Researcher: The target is a HotDog ACOT-type domain-containing protein from Gammaproteobacteria, possibly a single domain of it. Its site combines a helix, strands and neighbouring loops.

Target sequence: MDVTEDNQPTPDGELALKLIPNRSDTNTHGDISGGWVVAHMDHAAESVASRIAHGRIANVALESVVFLSPIRIGAAVCFYTKLLDIGSSSIRIGIEVWTQNPNEKARRKVVDAVFVYVAIDESGRIRKVPR

Starting minibinder, 94 residues: LEELVERFNAAAQRVAEAKGDEEIEAAAKEFKRIIKEAKSPAELMEVLRGLRPFPRETRREVLKIAVKFITINSKKDLGALGDVQWDLLREDPN

Predicted complex (target, then binder):
Amino acid sequence: MDVTEDNQPTPDGELALKLIPNRSDTNTHGDISGGWVVAHMDHAAESVASRIAHGRIANVALESVVFLSPIRIGAAVCFYTKLLDIGSSSIRIGIEVWTQNPNEKARRKVVDAVFVYVAIDESGRIRKVPR
Amino acid sequence: LEELVERFNAAAQRVAEAKGDEEIEAAAKEFKRIIKEAKSPAELMEVLRGLRPFPRETRREVLKIAVKFITINSKKDLGALGDVQWDLLREDPN
């Protein structure tokens, strides 16, 4: 993706989840909580990582996580994922979270992050990612 | 902890007063050091909350620079960090 044309940004990656949070998902300020967003980022990225690992994975790091603007109740929230890198046992998944508020046509990126997973065996020990 | 907050605030003030990229780069190096010195995600969040007295634009600039150096290994802590970042981006917390 060539980011030099980012004056009209579009989501980077594949749409993995589209959700509308409700009132129970709010923080103390009435905006959608960071916890809700992180849980669904993980859900989206874990699905991709587990397919690549052909099995069990564990999340080991949450990197470069930028929360750009709050999410309002009623906004559609879209989670985009892309594979960034596969190491010997590690899988790095890029995640962009975009929202569209009610009655607005413009979408905007609200979270940008990298989640790092490692492949594990049934006993929980680190294993190599299949070729 | 209070020493880390004071150092972070001093670096944040330098960002607010910066005339060019060299001053921003120097502040970024200090942010990176302070973030590595924090002993827990809770300490880190308290360091970031030290930005509350600054003008919103300064808080936004500092967050954009500093959070790049943060690695968290707990989804619960990341959610809390997200709430802190969003709180700091509000114009008036009411």
């Amino acid at each position: 993706m060539d980011v030099t044309e980012d004056n009209q940004p579009t989501p980077d990656g594949e749409l993995a989840l589209k959700l509308i949070p409700n009132r129970s998902d709010t923080n103390t300020h009435g905006d959608i909580s960071g916890g809700w967003v992180v849980a669904h980022m993980d859900h989206a990225a874990e699905s991709v990582a587990s397919r690549i690992a052909h099995g069990r994975i564990a999340n080991v790091a949450l990197e470069s996580v930028v929360f750009l603007s709050p999410i309002r109740i009623g906004a559609a929230v879209c989670f985009y994922t892309k594979l960034l890198d596969i190491g010997s046992s590690s899988i790095r998944i890029g995640i962009e979270v975009w929202t569209q508020n009610p009655n607005e046509k413009a979408r905007r990126k609200v979270v940008d992050a990298v989640f790092v997973y490692v492949a594990i065996d049934e006993s929980g020990r680190i294993r190599k990612v299949p070729r | 902890l209070e020493e880390l907050v004071e150092r972070f605030n001093a670096a944040a003030q330098r960002v607010a007063e910066a005339k060019g990229d060299e001053e921003i780069e120097a502040a970024a190096k200090e942010f990176k050091r302070i973030i590595k010195e924090a002993k827990s995600p809770a300490e880190l969040m308290e360091v970031l909350r030290g930005l509350r007295p600054f003008p919103r634009e300064t808080r936004r600039e500092v967050l954009k620079i500093a959070v790049k150096f943060i690695t968290i290994n707990s989804k619960k802590d990341l959610g809390a960090l997200g709430d802190v970042q969003w709180d700091l981006l509000r114009e008036d917390p009411n």

Modeller: All structures and binding outcomes here are computed predictions, with nothing measured in an experiment. The site includes the target helix bearing G34, V38 and D42, and the strand and loop from N59 to P70. The binder meets it with helices 4 and 5 and their adjoining loops. Every mutation is in the binder and is compared with the incumbent, the best design so far.

Researcher: Does V67D, in helix 4, do anything to binding at all?

Modeller: Not really, it is predicted to be neutral. Valine rests against target V66, which aspartate only grazes. Binder I72 loses its packing and backbone hydrogen bond with target L62, and binder Q85 its bond to target F67. The contacts don't explain why this costs so little. The starting design stays.

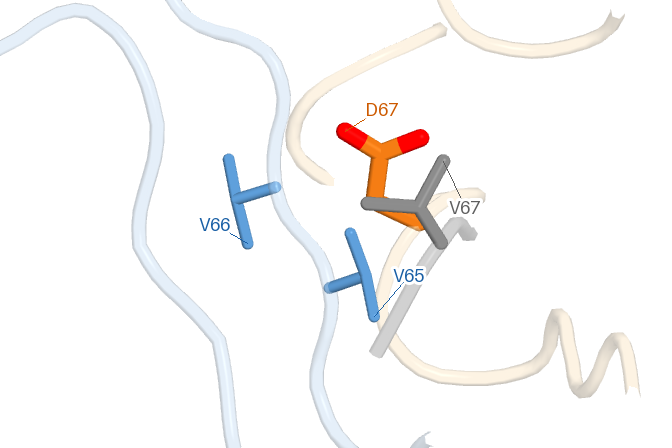
V67D beside target V65 and V66, with the old side chain gray, the new one orange and target residues blue. The close-ups each come from a single predicted structure, whose polar contacts are dashed; the description keeps to bonds found in a majority of the models.

Researcher: Does V67G make this a weaker binder?

Modeller: No, a stronger one in the predictions, and it becomes the incumbent. Position 67 trades packing against target V66 for a backbone-to-backbone hydrogen bond with target V65. Binder K64 also gains contact with target L68, and binder W86 with target V111. Having no side chain may help the backbone settle against the target loop.

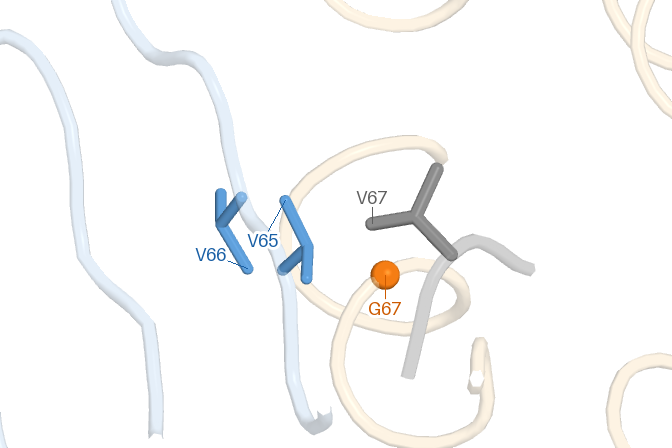
V67G with target V65 and V66.

Researcher: Could you say whether W86T, in helix 5, is favourable for binding?

Modeller: It is computed to be neither favourable nor harmful, so it is not kept. Tryptophan touches target V37, F67, S69, P70, I71 and V111 and hydrogen-bonds to the target's S69 backbone. Threonine retains only target P70. That broad aromatic footprint apparently contributes less than its size suggests.

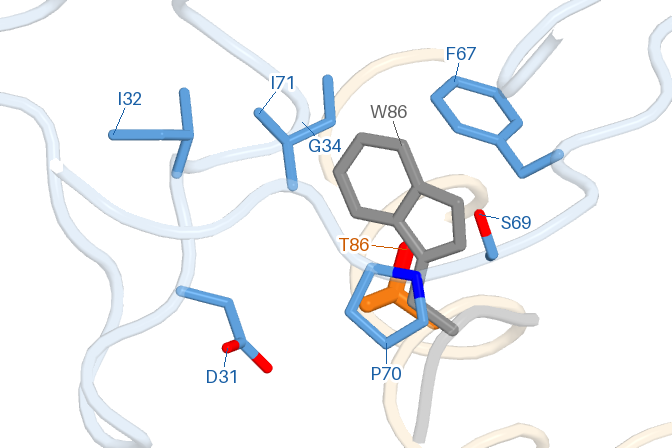
W86T near target D31, F67, S69 and P70.

Researcher: Suppose Q85R were present. Would this become a poorer binder?

Modeller: Yes, it is predicted to be far poorer. Glutamine, in helix 5, lies against target F67 and hydrogen-bonds to its backbone. The arginine mutant cannot be placed reliably on the target, so its contacts are unknown. A long, charged side chain may be hard to accommodate here.

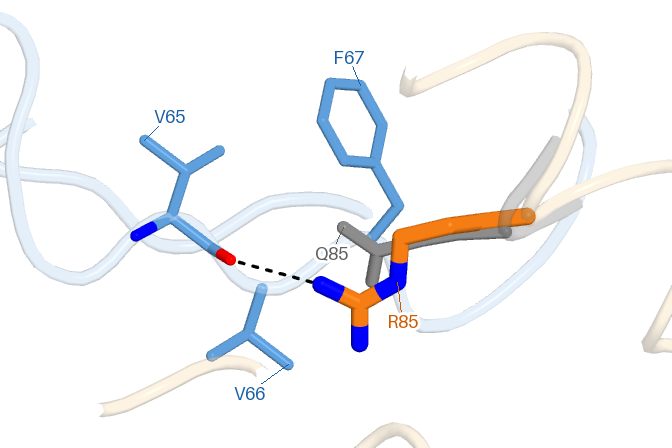
Q85R beside target V65, V66 and F67.

Researcher: Do D83K and W86F, both in helix 5, do anything to binding?

Modeller: Yes, they weaken predicted binding. Aspartate hydrogen-bonds to the backbone of target G34, which lysine merely brushes. Phenylalanine keeps target P70 but exchanges tryptophan's other partners for target D31 through G34. Some packing appears elsewhere, while binder K75 leaves target V38, and binder L78's packing and Q85's hydrogen bond with target F67 disappear. Neither mutation can be blamed alone.

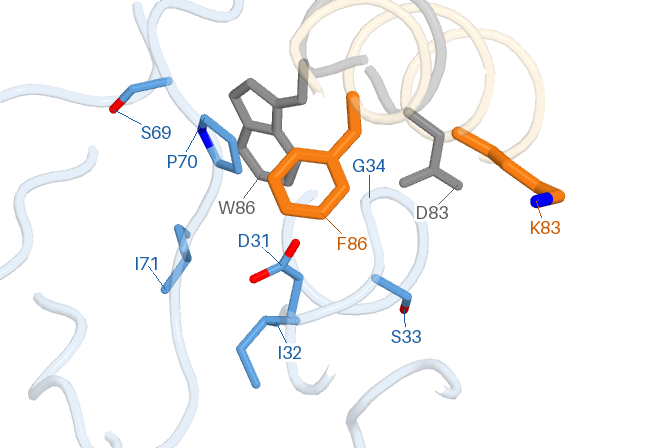
D83K and W86F around target D31, S33, G34 and P70.

Researcher: Does Q85A make the binder weaker?

Modeller: No, it is modelled as stronger, and joins V67G in the incumbent. Alanine gives up the hydrogen bond to target F67 but still nestles against that residue, and binder W86 gains contact with target G34. A compact side chain probably lets helix 5 sit more comfortably, outweighing the lost bond.

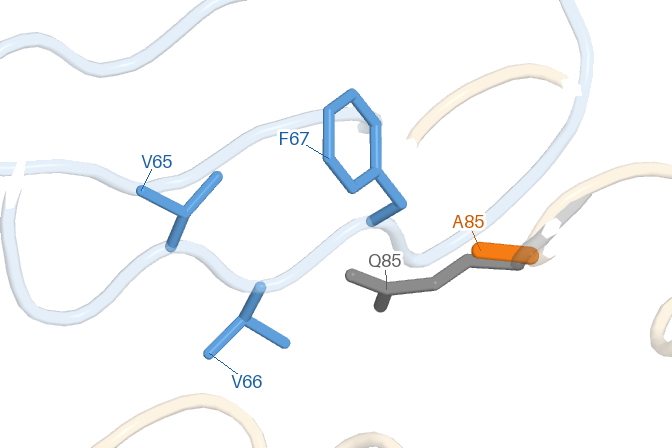
Q85A with target V65, V66 and F67.

Researcher: Is I70V with D83Q a favourable change?

Modeller: No, it is predicted to be unfavourable. Loop position 70 keeps its backbone hydrogen bond with target S64. At binder position 83, the bond to target G34 gives way to glancing contacts with target N27, S33 and G34. That loss is a plausible cause, though the pair does not isolate it.

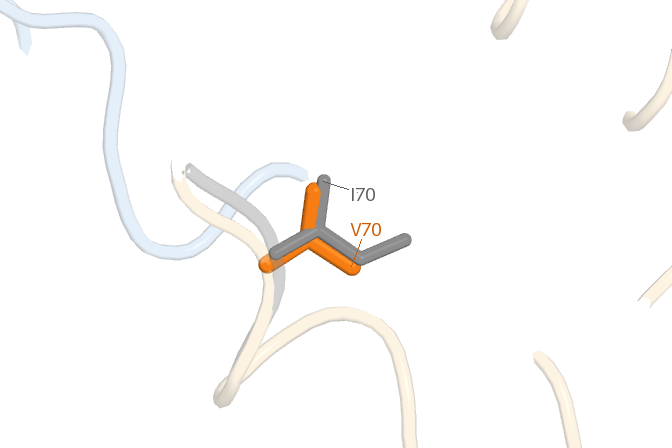
I70V, with no target residue near enough to be drawn.

Researcher: Suppose N73V and A85F were present. Would the binder be poorer?

Modeller: Yes, poorer in the predictions. In the binder's loop, asparagine skims target V60 and A61, and valine skims only the former. Phenylalanine adds target V66 to alanine's contact with target F67, but binder W86 loses target V111. The ring may displace helix 5, although N73V could contribute too.

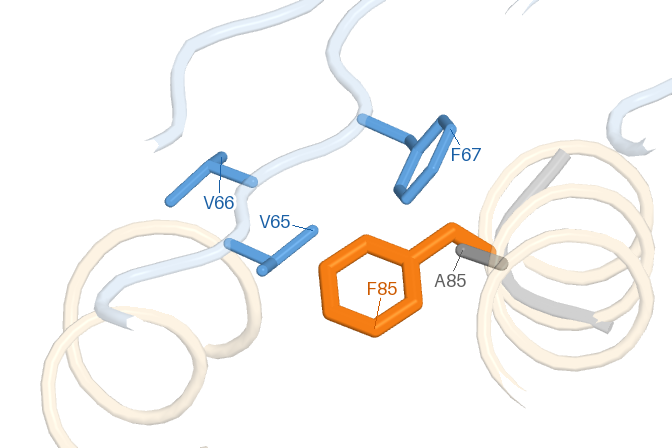
A85F beside target V65, V66 and F67.

Researcher: Does L89F affect binding at all?

Modeller: Yes, it is expected to weaken it. Leucine, at the end of helix 5, leans on target L68, while phenylalanine spreads across target F67 through P70. The wider contact does not explain the decline. Perhaps a rigid ring suits this loop less well than an aliphatic side chain.

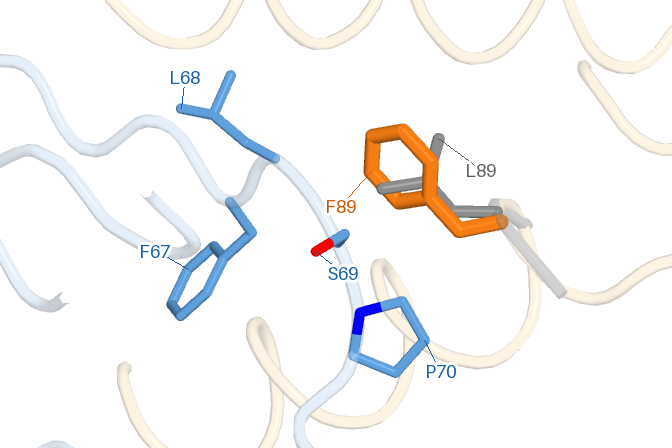
L89F alongside target F67, L68, S69 and P70.

Researcher: Do S74Y and W86Y make this a weaker binder?

Modeller: Yes, far weaker by prediction. The loop serine only grazes target L62, while tryptophan reaches target residues including G34, F67 and P70. The double tyrosine mutant has no dependable modelled arrangement, so I cannot trace the damage to either ring.

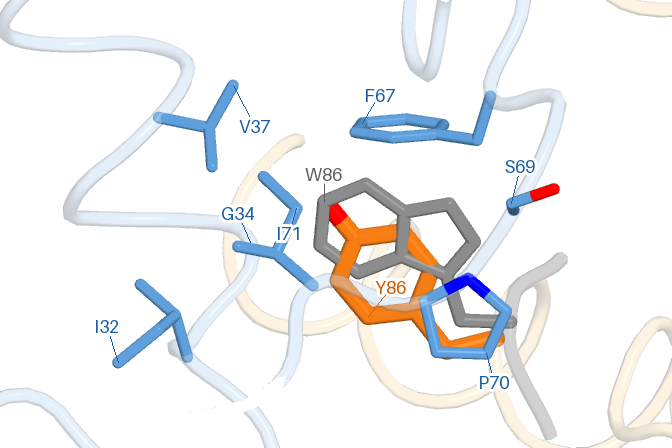
W86Y near target G34, V37, F67 and P70.

Researcher: Could you say whether N73K with W86T is favourable?

Modeller: Yes, it is predicted to be favourable, and both enter the incumbent. Lysine brushes target V60, losing asparagine's faint contact with target A61. Threonine replaces tryptophan's broad footprint and hydrogen bond with packing against target D31 and P70. Meanwhile binder I72 gains packing with target L62, and binder L89 with target F67 and S69, suggesting a better overall fit. W86T alone is neutral in the earlier background without Q85A, and N73K never appears alone, so the credit belongs to the pair.

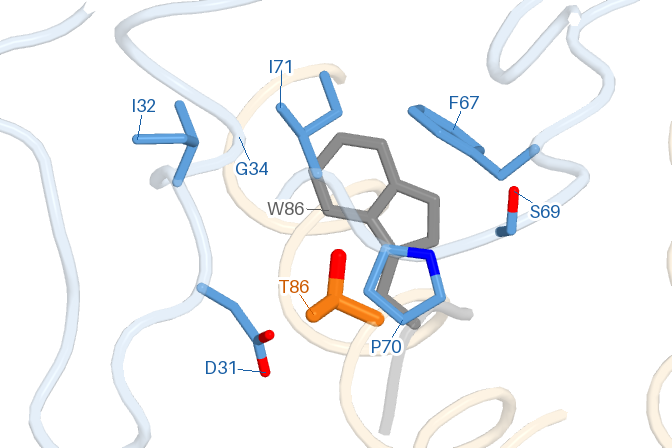
W86T with target D31, G34, F67 and P70.

Researcher: Suppose A85W were present. Would this become a poorer binder?

Modeller: Yes, a much poorer one, as modelled. Alanine touches only target F67, whereas tryptophan adds target V65 and V66 and a hydrogen bond to the target's F67 backbone. However, binder R60 and K68 lose their hydrogen bonds to target L68 and S64 respectively, and binder L81 leaves target F67. Bulk here seems to buy local contact by prying the surrounding interface apart.

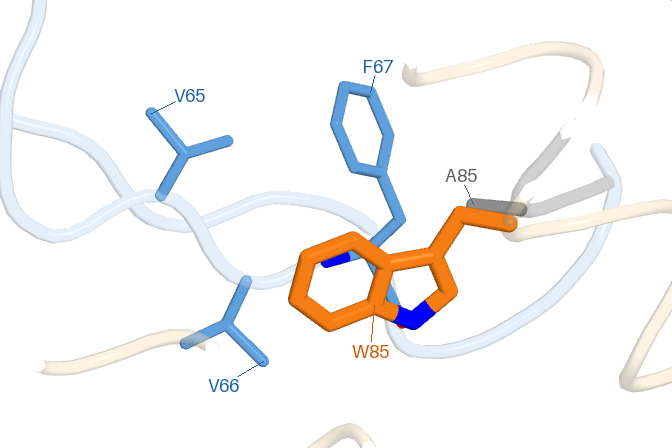
A85W beside target V65, V66 and F67.

Researcher: Do G82Q and T86N, both in helix 5, do anything to binding?

Modeller: Yes, they greatly weaken computed binding. Glycine hardly reaches target G34 and F67, while glutamine presses against both and target V37. Asparagine keeps threonine's contact with target P70 but drops target D31. Binder L78 also loses target F67, and binder L89 loses target S69. Crowding at position 82 is plausible, but its effect cannot be separated from that of T86N.

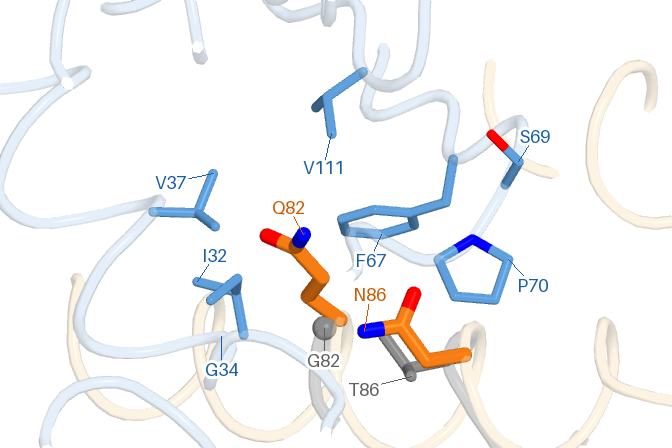
G82Q and T86N near target G34, V37, F67 and P70.

Researcher: Does G67L make the binder weaker?

Modeller: No, predicted binding is about unchanged, and glycine stays. Leucine exchanges the backbone hydrogen bond with target V65 for packing against target V66, and binder L81 loses target F67. Small size is therefore not essential at position 67 in this background. Leucine's hydrophobic contact may offset the losses.

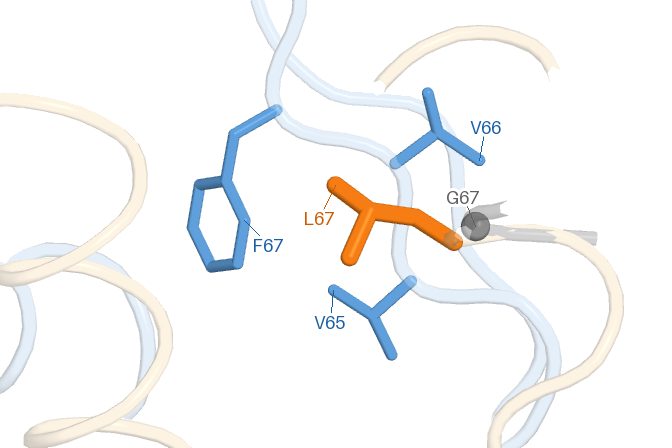
G67L with target V65, V66 and F67.

Researcher: Is K75L, at the start of helix 5, a favourable change?

Modeller: It is predicted to be neutral, so lysine stays. Lysine lies against target V38 and D42, forming a salt bridge with the latter. Leucine loses the bridge, keeps both packing partners and adds target L62 and F115. Extra hydrophobic burial probably compensates for the missing charge pair.

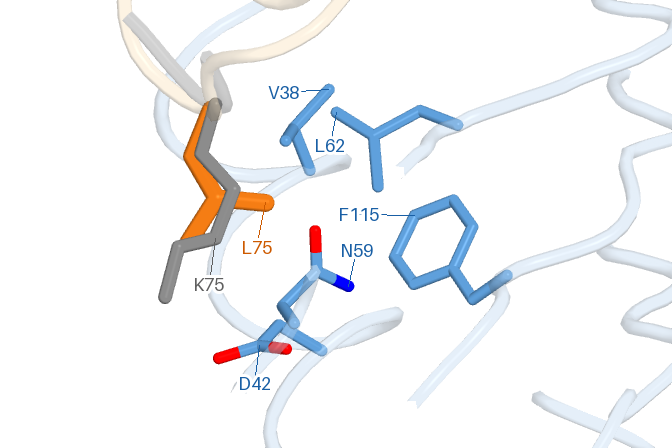
K75L among target V38, D42, L62 and F115.

Researcher: Suppose the loop carried I70T and I72V. Would the binder be poorer?

Modeller: Yes, it is computed to be poorer. Position 70 keeps its backbone hydrogen bond with target S64 and adds one with target V65. Position 72 retains its backbone bond and packing with target L62. Farther away, binder L89 loses target F67. The local contacts offer no clear explanation, though both mutations trim hydrophobic surface.

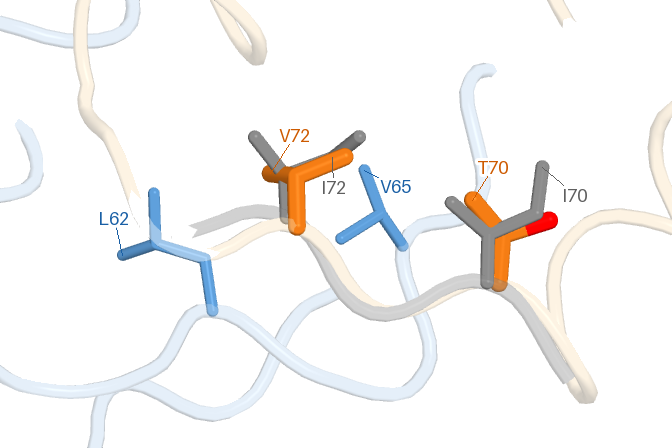
I70T and I72V beside target L62 and V65.

Researcher: Does I70R with G82Y do anything to binding?

Modeller: Yes, it sharply weakens predicted binding. Arginine preserves the backbone bond with target S64 and adds a hydrogen bond to target V65. Tyrosine turns glycine's faint contacts into packing against target S33, G34, V37 and F67. Although binder K75 gains target L62, binder G67 and K68 lose their hydrogen bonds to the target loop, and binder L89 leaves target F67. This again suggests crowding at position 82, again with a second mutation involved.

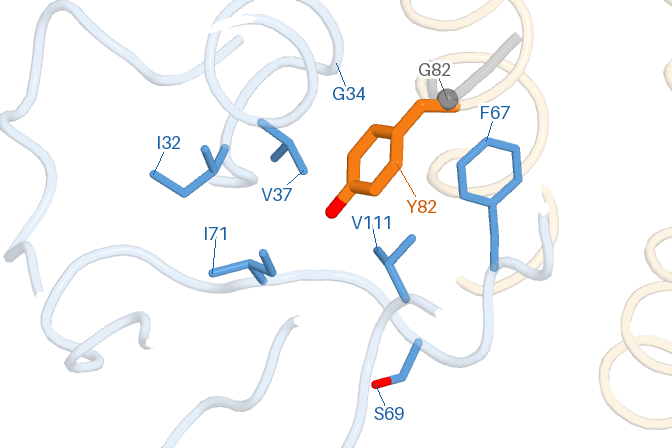
G82Y near target G34, V37, F67 and V111.

Researcher: Does R90M, just after helix 5, make this a weaker binder?

Modeller: Yes, weaker in the predictions. Arginine rests against target H29 and forms a salt bridge with target D31. Methionine only skims target D31, P70 and R72. The likely cost is losing a charge pair with no firm packing to replace it.

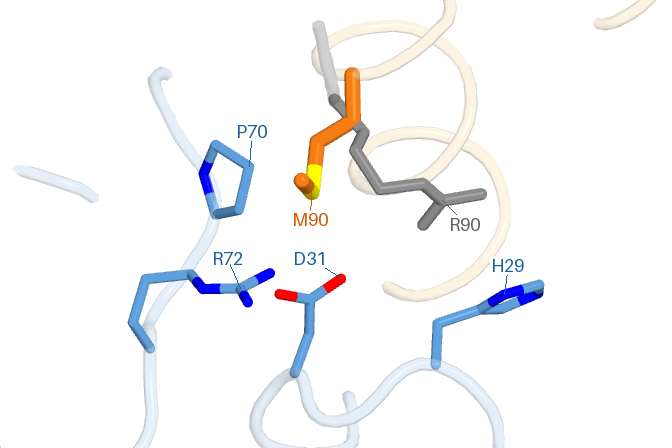
R90M with target H29, D31, P70 and R72.

Researcher: Could you say whether K75I is favourable?

Modeller: It is modelled as neither favourable nor harmful, and the incumbent stands. Isoleucine gives up the salt bridge to target D42, still touches that residue and target V38, and adds target L62. As with leucine, nonpolar packing appears to substitute for charge.

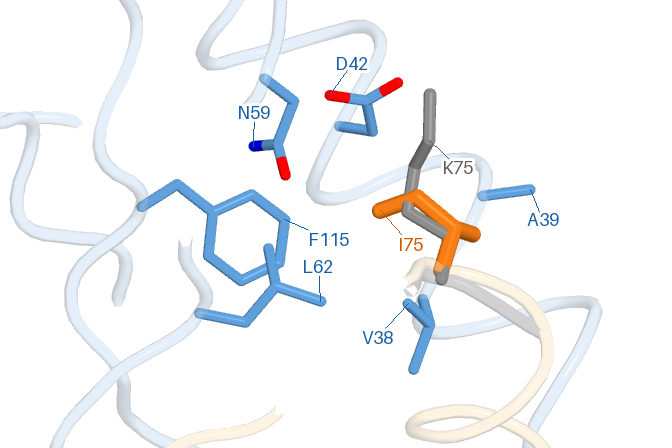
K75I among target V38, D42, L62 and F115.

Researcher: Which design is best overall?

Modeller: The one carrying V67G, N73K, Q85A and W86T. It is predicted to bind far better than the start, and its interface is modelled with confidence.

Its sequence: LEELVERFNAAAQRVAEAKGDEEIEAAAKEFKRIIKEAKSPAELMEVLRGLRPFPRETRREVLKIAGKFITIKSKKDLGALGDVATDLLREDPN

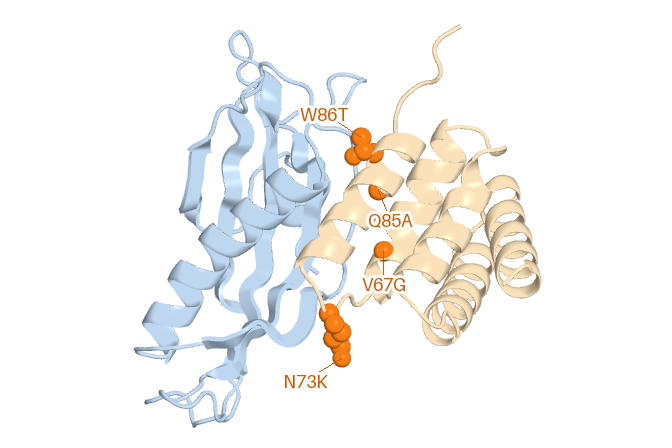
The whole final complex, with the target pale blue, the binder pale orange and side chains that differ from the start as orange spheres.

Researcher: What does this target want from a binder?

Modeller: The predictions favour backbone pairing alongside a closely fitted helix. Binder G67, K68, I70 and I72 use their backbones to hydrogen-bond with target V65, S64 and L62, and the isoleucines are best retained, although they change only in double mutants. Binder L78 sits among target V38, L62, V65, F67 and F115, and binder L81, A85 and L89 also gather around target F67. The roles of binder L78 and L81 rest on modelled contacts alone.

Along helix 5, the predictions prefer alanine at 85 and leucine over phenylalanine at 89. Evidence from paired mutations also supports glycine at 82 and aspartate at 83, facing target G34. Threonine suffices at binder position 86 and helps in combination with lysine at 73. Position 90 favours arginine opposite target D31, whereas binder position 75 accepts lysine, leucine or isoleucine, and 67 accepts glycine or leucine.

The main thing to avoid is added bulk at binder position 85, and probably 82. Large side chains there can touch more of the target while disrupting contacts elsewhere, and predicted binding falls.